Designing a minibinder for a Bacillota topology modulation protein

The target is a topology modulation protein from Bacillota: MKIAIIGHSGSGKSTLARFLGQHYHCEVVHLDQLHFSSNWQERSDHDMIADLSTCLLKQDWIIEGNYANCLYEERMSEADHIIYVNFSRFHCLYRAFKRYLNYRGKTRPDMADNCQEKFDVAFVKWILLDGRSRNQLKKYQSVVQKYPHKTIVLTNQKQLSHYMNTIN

The starting binder is: SFPALLMDAFSGGPGELENDRRIMRRYKELGQAAWDALMAFYKENARMISATYGDEYDEELFN

In silico complex, binder last:
């Protein structure tokens, strides 16, 4: 079972990935943990791709995250199921704000060590604007168009909850 | 006003895309202050917003 989870920042991809990991007894790869090292330092694309290549050799995997420059087509192609969590920008922002309040001064479990949660103007702008540019939306649309038979699109919490209940 | 727009967006039911457009149109007019106002609105109206999105409401989180 190979599952790829993509979607907007703040959409709940990591929570869904952890749920699926427990349900299928499969280790979850959070791409943010491969991309960042301590104190929000970014690892090279080469190092991230090397780690991700090792993950893709496994018989079963759950990989959540976007990172279109890091084996994206390979992940989408090899996945048995693709889940696109396409929540509205203001819902994503609300959930990111709640996450910040919950983890203020801490590192959330799906992030690299010693990366304290922040909620600054640059991150808000990413959620509302830059992460929803025409180019970013085209990347999501391309996956849905290329792999329609193995892609599930979830647009709100009701759909996500229904999906999770259906697989239990 | 921007607070009135936010209240209408979250109390009136479906229409998230249209509300996205209305809010984003006002961003140009309000600049950086719009983000602070939006965060204050989320905090002050968390019960209604959680209900709108189907999220669980945790009162202690916002106190």

All structures and binding outcomes here are computational estimates, and none has been measured.

Should we expect D20A/Y42M/Y53F to leave binding to the target intact, or change it?

Prediction: Change it, greatly for the better. Binder Asp20 gives up a salt bridge to target Arg89, and the alanine lies against target Leu128 and Leu129. Both tyrosines lose hydrogen bonds to the target backbone: Met42 now meets target Tyr94, Phe97 and Phe119, while Phe53 keeps target Phe90 and His91. Binder Ala9 and Phe10 also reach Phe90. Nonpolar side chains seem to suit this oily surface, though no swap can take sole credit. This variant becomes the parent sequence, on which further swaps are made.

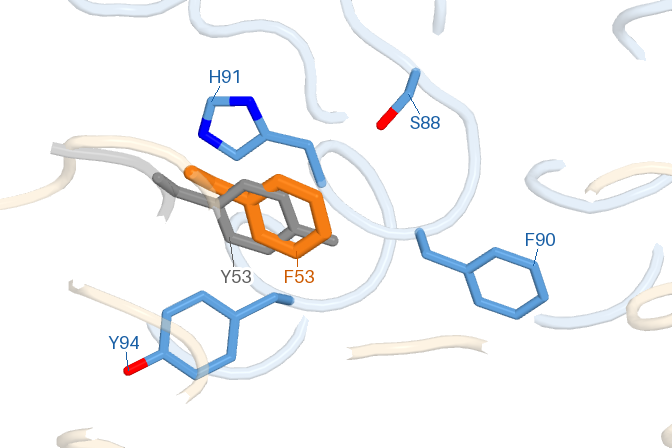
Y53F beside target Phe90, His91 and Tyr94, with the old side chain gray, the new one orange and target residues blue. Each close-up shows one of several predicted models, with close polar atoms joined by dashes; the discussion ignores those that don't recur across predictions.

Is F10L/M42L predicted to improve on the parent sequence?

Prediction: No, a long step backward. In the parent sequence, Phe10 rests on target Phe90 and Met42 lies among the target's aromatic rings. Branched leucine may fit where flexible methionine does only with difficulty, but the variant cannot be placed reliably, so the cause is uncertain.

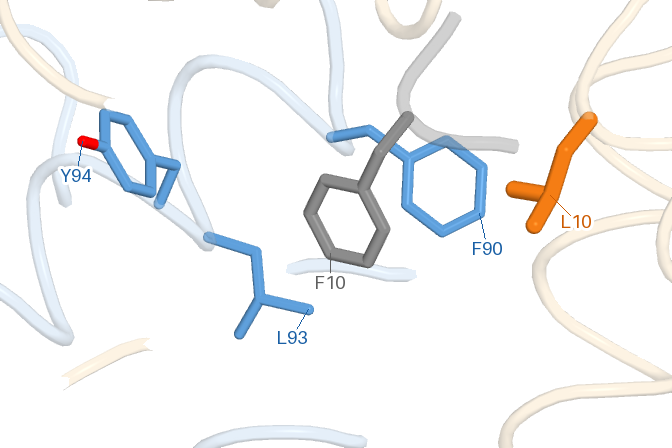
F10L overlaid on the parent's pose, near target Phe90, Leu93 and Tyr94.

Is F10W/E16W/K43V expected to be a weaker or stronger partner for the target?

Prediction: Much weaker, it appears. Bulky tryptophans replace binder Phe10 and Glu16, both against target Phe90, and remove the charge that pairs with target Arg89. Valine shortens binder Lys43, which reaches target Phe97 and Leu101. Crowding is plausible, although there is no dependable model of this complex.

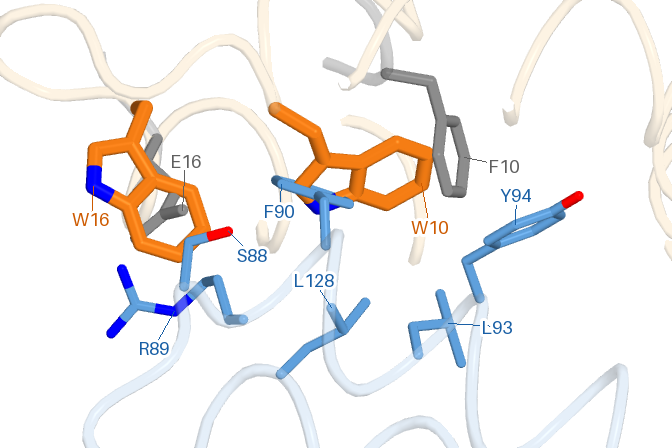
E16W and F10W overlaid on the parent's pose, near target Ser88, Arg89 and Phe90.

Would you label A9V/I49P/S50N a gain, a loss or neutral for binding?

Prediction: A large loss. Binder Ala9 ordinarily touches target Phe90, while Ile49 leans on target Tyr94 and Ser50 hydrogen-bonds to it. Proline lacks the backbone hydrogen a helix needs and may distort the binder's third helix. That is an inference, since the new contacts are unresolved.

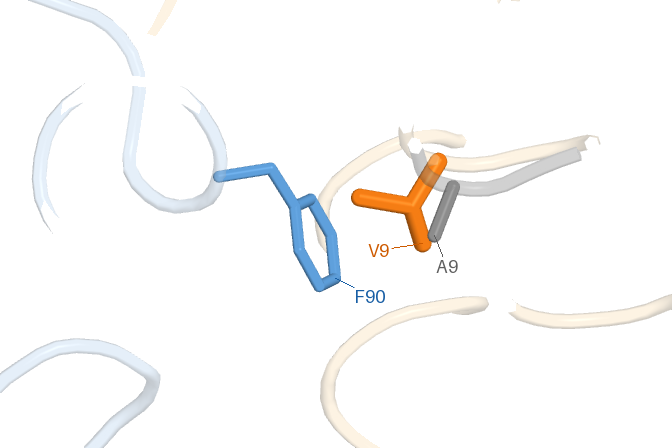
A9V overlaid on the parent's pose, beside target Phe90.

If you tried Y27L/W35L, what outcome for binding would you anticipate?

Prediction: An improvement. Binder position 27 moves its contact from target Val121 to Val124. Leu35 keeps target Phe119, Asp120 and Val121 but releases Val124, which binder Met24 and Leu38 now touch. Trading large rings for leucines may let the helices settle around that valine. Both swaps join the parent sequence.

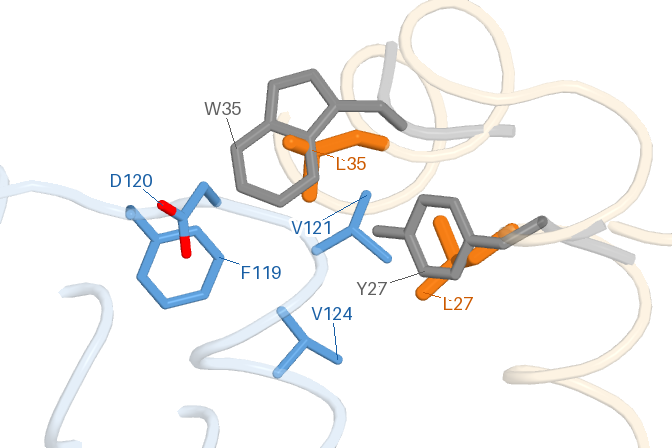
W35L and Y27L with target Phe119, Asp120, Val121 and Val124.

Should we expect F10L/L35M/L38I to preserve binding or change it?

Prediction: Preserve it. Binder Leu10 still meets target Phe90, and Met35 picks up target Val124 as position 38 lets it go. Tolerance of F10L here casts suspicion on M42L in the earlier trial, though the backgrounds differ. A tie, like a loss, leaves the parent sequence unchanged.

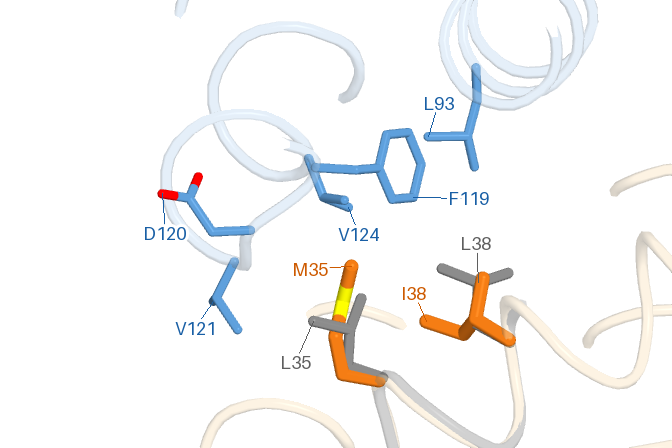
L35M and L38I near target Phe119, Val121 and Val124.

Is A20D/M24R/L35K predicted to be an improvement?

Prediction: No, a major step backward. Binder Asp20 regains its salt bridge with target Arg89, but Glu16 loses its own. Met24 had covered target Val124, Lys125, Leu128 and Leu129; arginine keeps only Leu129 and brings positive charge near Arg89. Binder Lys35 adds a hydrogen bond to the backbone of target Phe119. Lost packing and repulsion probably outweigh the new polar contacts.

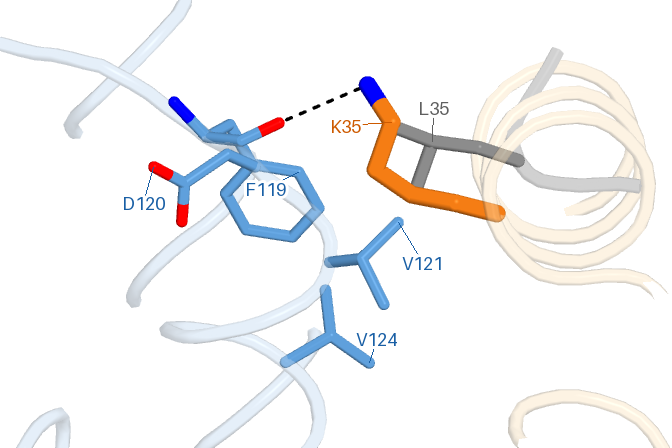
L35K with target Phe119, Asp120, Val121 and Val124.

Does E16N/M42F make a weaker or stronger predicted partner?

Prediction: Apparently neither. Binder Asn16 loses glutamate's salt bridge and backbone hydrogen bond to target Arg89. Binder Phe42 keeps target Tyr94 and Phe97 and exchanges Phe119 for Leu93. Either the Arg89 pairing matters little or the new packing compensates.

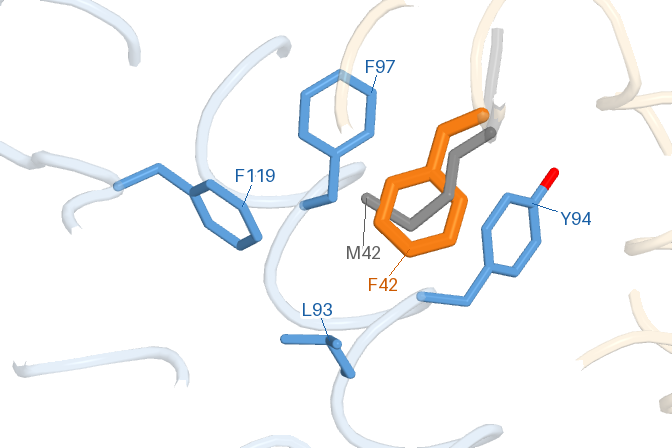
M42F among target Leu93, Tyr94, Phe97 and Phe119.

Is E16Q/F62V a gain, a loss or neutral?

Prediction: Neutral. Binder Gln16 holds on to target Phe90 but loses Ser88 and Arg89. In the binder's tail, Phe62 had lain against target Tyr94, Lys98 and Leu101, whereas valine merely grazes Leu101. Both positions shed contacts without evident cost, suggesting that neither is an anchor.

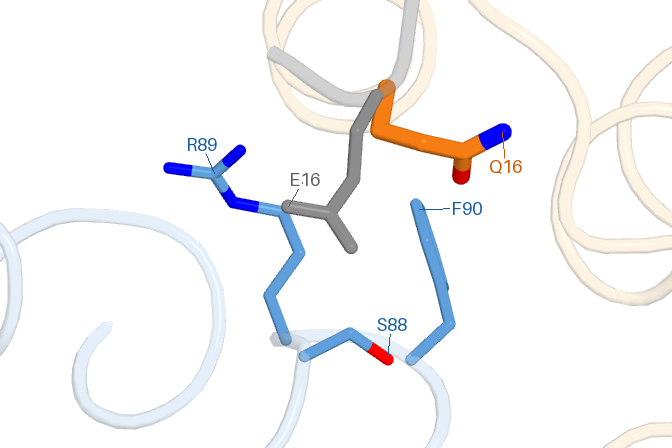
E16Q beside target Ser88, Arg89 and Phe90.

What would you anticipate from P14E/A33E/M42F?

Prediction: Essentially no change. Binder positions 14 and 33 make no lasting contact with the target before or after, so this trial comes close to testing M42F alone. The ring again meets target Leu93, Tyr94 and Phe97, and seems a fair substitute for methionine.

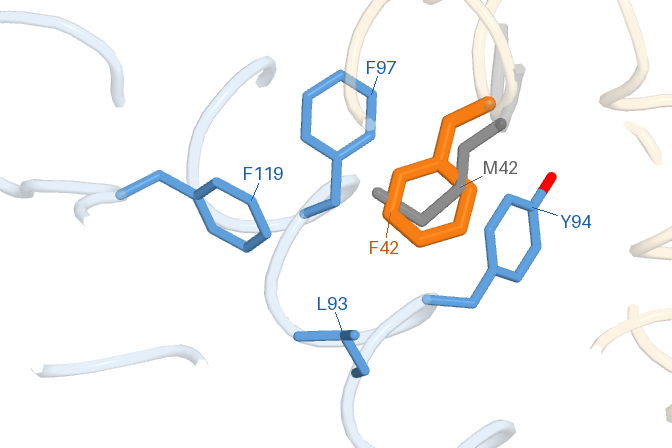
M42F with target Leu93, Tyr94, Phe97 and Phe119.

Should L17M/L27P/L38R leave binding intact, or change it?

Prediction: Change it, much for the worse. In the parent sequence, Leu17 touches target Arg89, while Leu27 and Leu38 meet target Val124. Proline may disrupt the binder's second helix, and arginine may bury a charge among nonpolar groups. With no trustworthy placement of the variant, both explanations remain tentative.

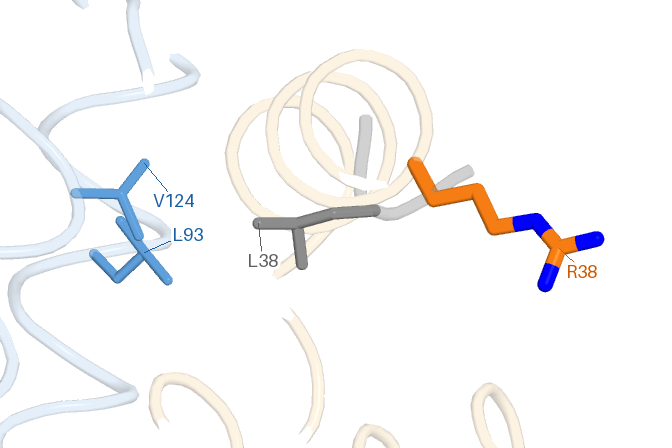
L38R overlaid on the parent's pose, near target Leu93 and Val124.

Is L17K/L61E predicted to do better than the parent sequence?

Prediction: No, roughly equal. Binder Lys17 lies along target Arg89 as leucine did, perhaps using the hydrocarbon part of its side chain. Binder Glu61 only brushes target Lys98 and Leu101, where leucine had packed, another sign that the tail is forgiving.

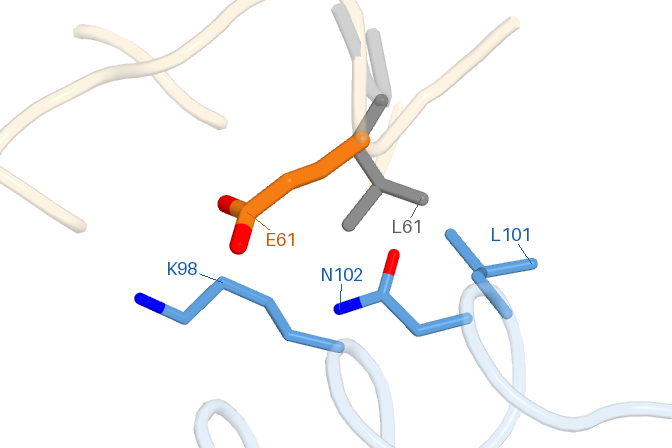
L61E near target Lys98, Leu101 and Asn102.

Would you expect A9Y/A46E to be a weaker or stronger partner?

Prediction: Far weaker, it appears. Binder Tyr9 still touches target Phe90, while Glu46 keeps its backbone hydrogen bond to target Tyr94 and adds a salt bridge to Lys98. Elsewhere, binder Leu38 and Lys43 part from target Val124 and Leu101, but other contacts form. The contacts do not readily explain the decline; one or both alanine sites may need a small residue.

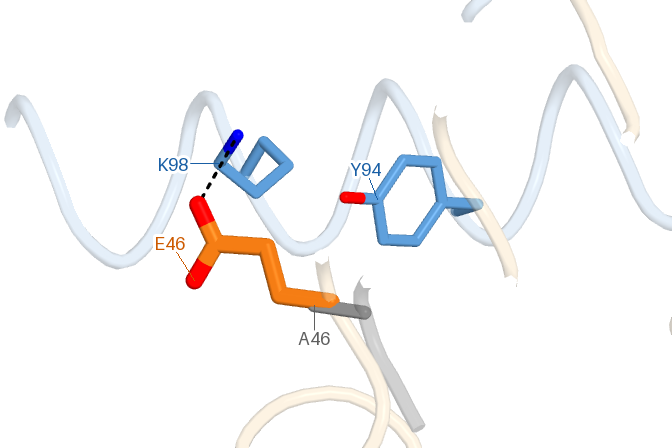
A46E with target Tyr94 and Lys98.

How would you label L17Y/D55A: gain, loss or neutral?

Prediction: Neutral. Binder Tyr17 retains target Arg89 and reaches Leu129. Binder Ala55 forfeits aspartate's hydrogen bond to target His91 and its salt bridges to Arg95 and Lys98. Such pairings on a loop may be worth little because water competes for them, or the tyrosine may offset their loss.

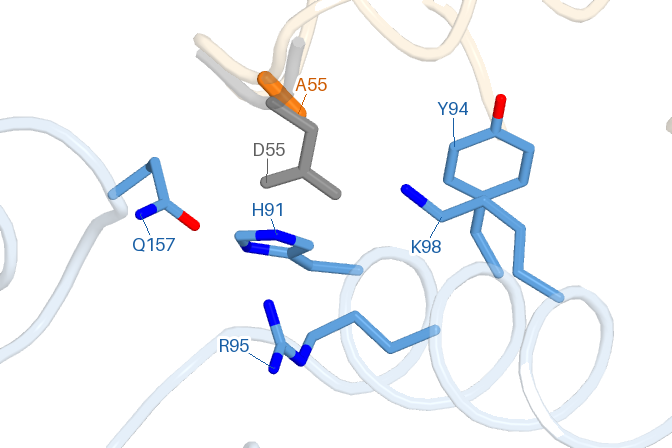
D55A near target His91, Arg95, Lys98 and Gln157.

If you tried R21Y/D55E, what would you expect for binding?

Prediction: Essentially no change. Binder Tyr21 rests on target Leu129, which arginine scarcely reached. Binder Glu55 preserves the hydrogen bond to target His91 and the salt bridges to Arg95 and Lys98, so the longer acid appears to do the same job.

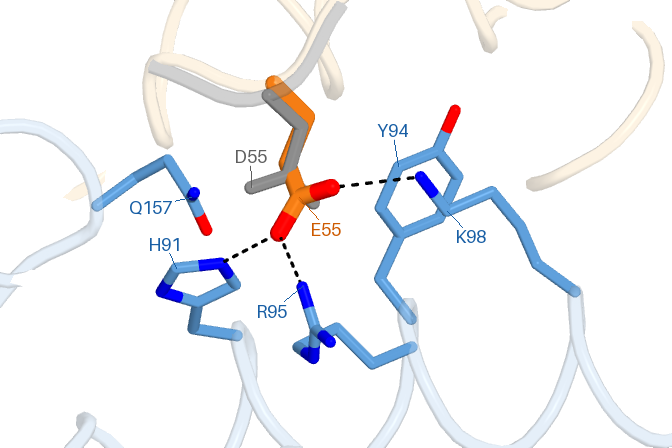
D55E with target His91, Arg95 and Lys98.

Should we expect F10A/M24D to alter binding or leave it intact?

Prediction: Alter it, sharply for the worse. Binder Ala10 no longer reaches target Phe90. Binder Asp24 stays by target Lys125 and Leu129 but loses Val124 and Leu128. Both charges tried at position 24 accompany large declines, consistent with a need for nonpolar packing there, though neither swap is tested alone.

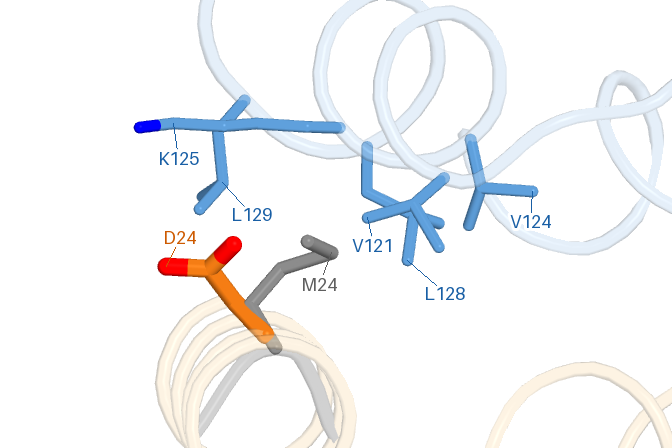
M24D near target Val124, Lys125, Leu128 and Leu129.

Is M42F/S50N a predicted improvement on the parent sequence?

Prediction: No, about equal. Binder Phe42 again trades target Phe119 for Leu93. Binder Asn50 keeps serine's hydrogen bond to target Tyr94 and also bonds to Lys98. Its acceptance here points toward I49P or A9V as the trouble in the earlier trial containing S50N.

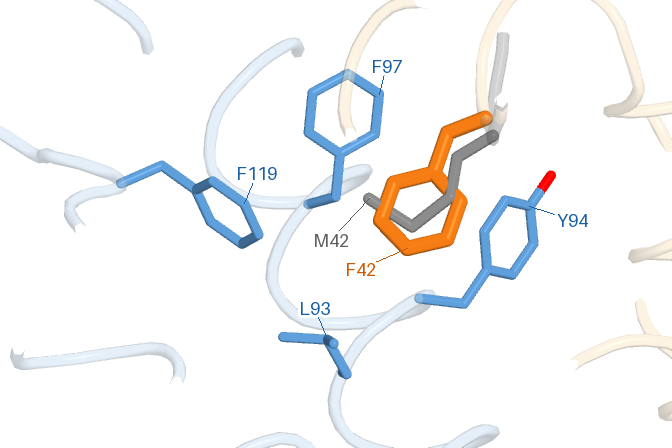
M42F beside target Leu93, Tyr94, Phe97 and Phe119.

Is M42F/Y57F modelled as a weaker or stronger partner?

Prediction: Apparently neither. Binder position 57 has no stable contact with the target, with or without its hydroxyl. Binder Phe42 takes its familiar place against target Leu93, Tyr94 and Phe97, seemingly exchanging one good nonpolar fit for another.

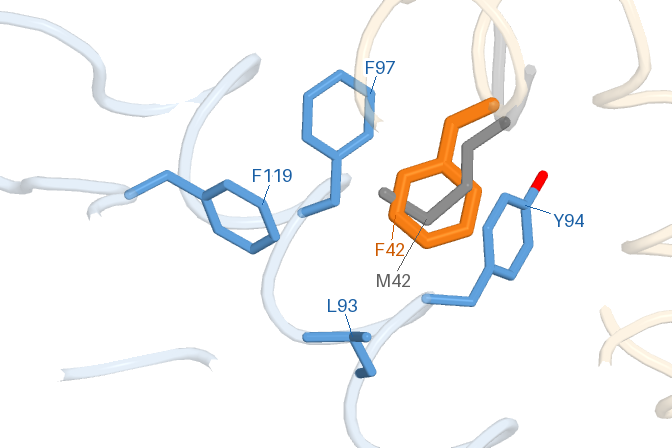
M42F against target Leu93, Tyr94 and Phe97, with Phe119 also drawn.

Would you call E16H/M39L/F62L a gain, a loss or neutral?

Prediction: Neutral. Binder His16 gives up the salt bridge and only skims target Arg89 and Phe90. Binder Leu39 covers target Phe97 and Phe119 as methionine did, while Leu62 retains only target Lys98. Keeping the central nonpolar contacts may be enough to absorb these losses.

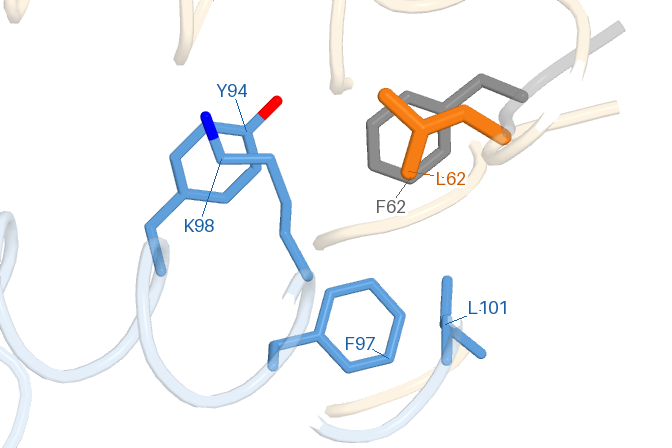
F62L near target Tyr94, Lys98 and Leu101.

The best design overall carries D20A/Y27L/W35L/Y42M/Y53F and is predicted to bind far better than the start: SFPALLMDAFSGGPGELENARRIMRRLKELGQAALDALMAFMKENARMISATFGDEYDEELFN

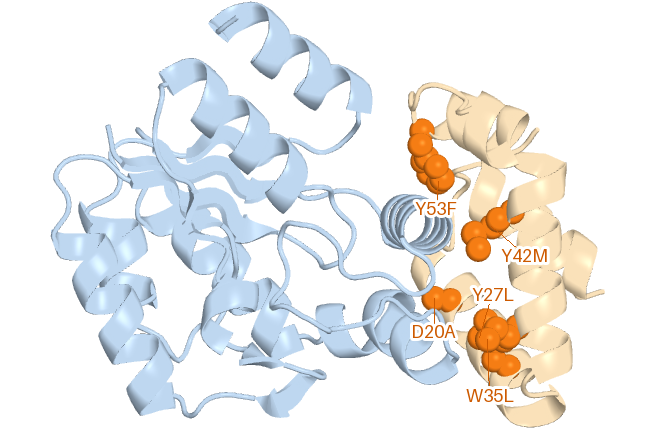
The whole final complex, with the target pale blue, the binder pale orange and side chains that differ from the start as orange spheres.

What does this target want from a binder? The predictions favor nonpolar coverage of two neighboring patches. On the aromatic patch, binder Ala9, Phe10, Ile23 and Phe53 surround target Phe90, while Met39 and Met42 cover target Phe97 and Phe119. Binder Ile49 and a hydrogen-bonding serine or asparagine at 50 attend to target Tyr94. Leucine is accepted at binder positions 10 and 39, and phenylalanine at 42. On the patch running from target Val121 to Leu129, the predictions favor medium-sized aliphatic side chains at binder positions 24, 27 and 35, with alanine nearby at 20.

Binder positions 16, 17, 55, 61 and 62 allow more variety, and a new salt bridge is no assurance of better predicted binding. The predictions favor avoiding charge at binder positions 24 and 38, proline within helices, larger residues at 9 and 46, very large or very small ones at 10, and probably leucine at 42. Each caution rests on swaps made in combination, so the contribution of any single one remains an inference.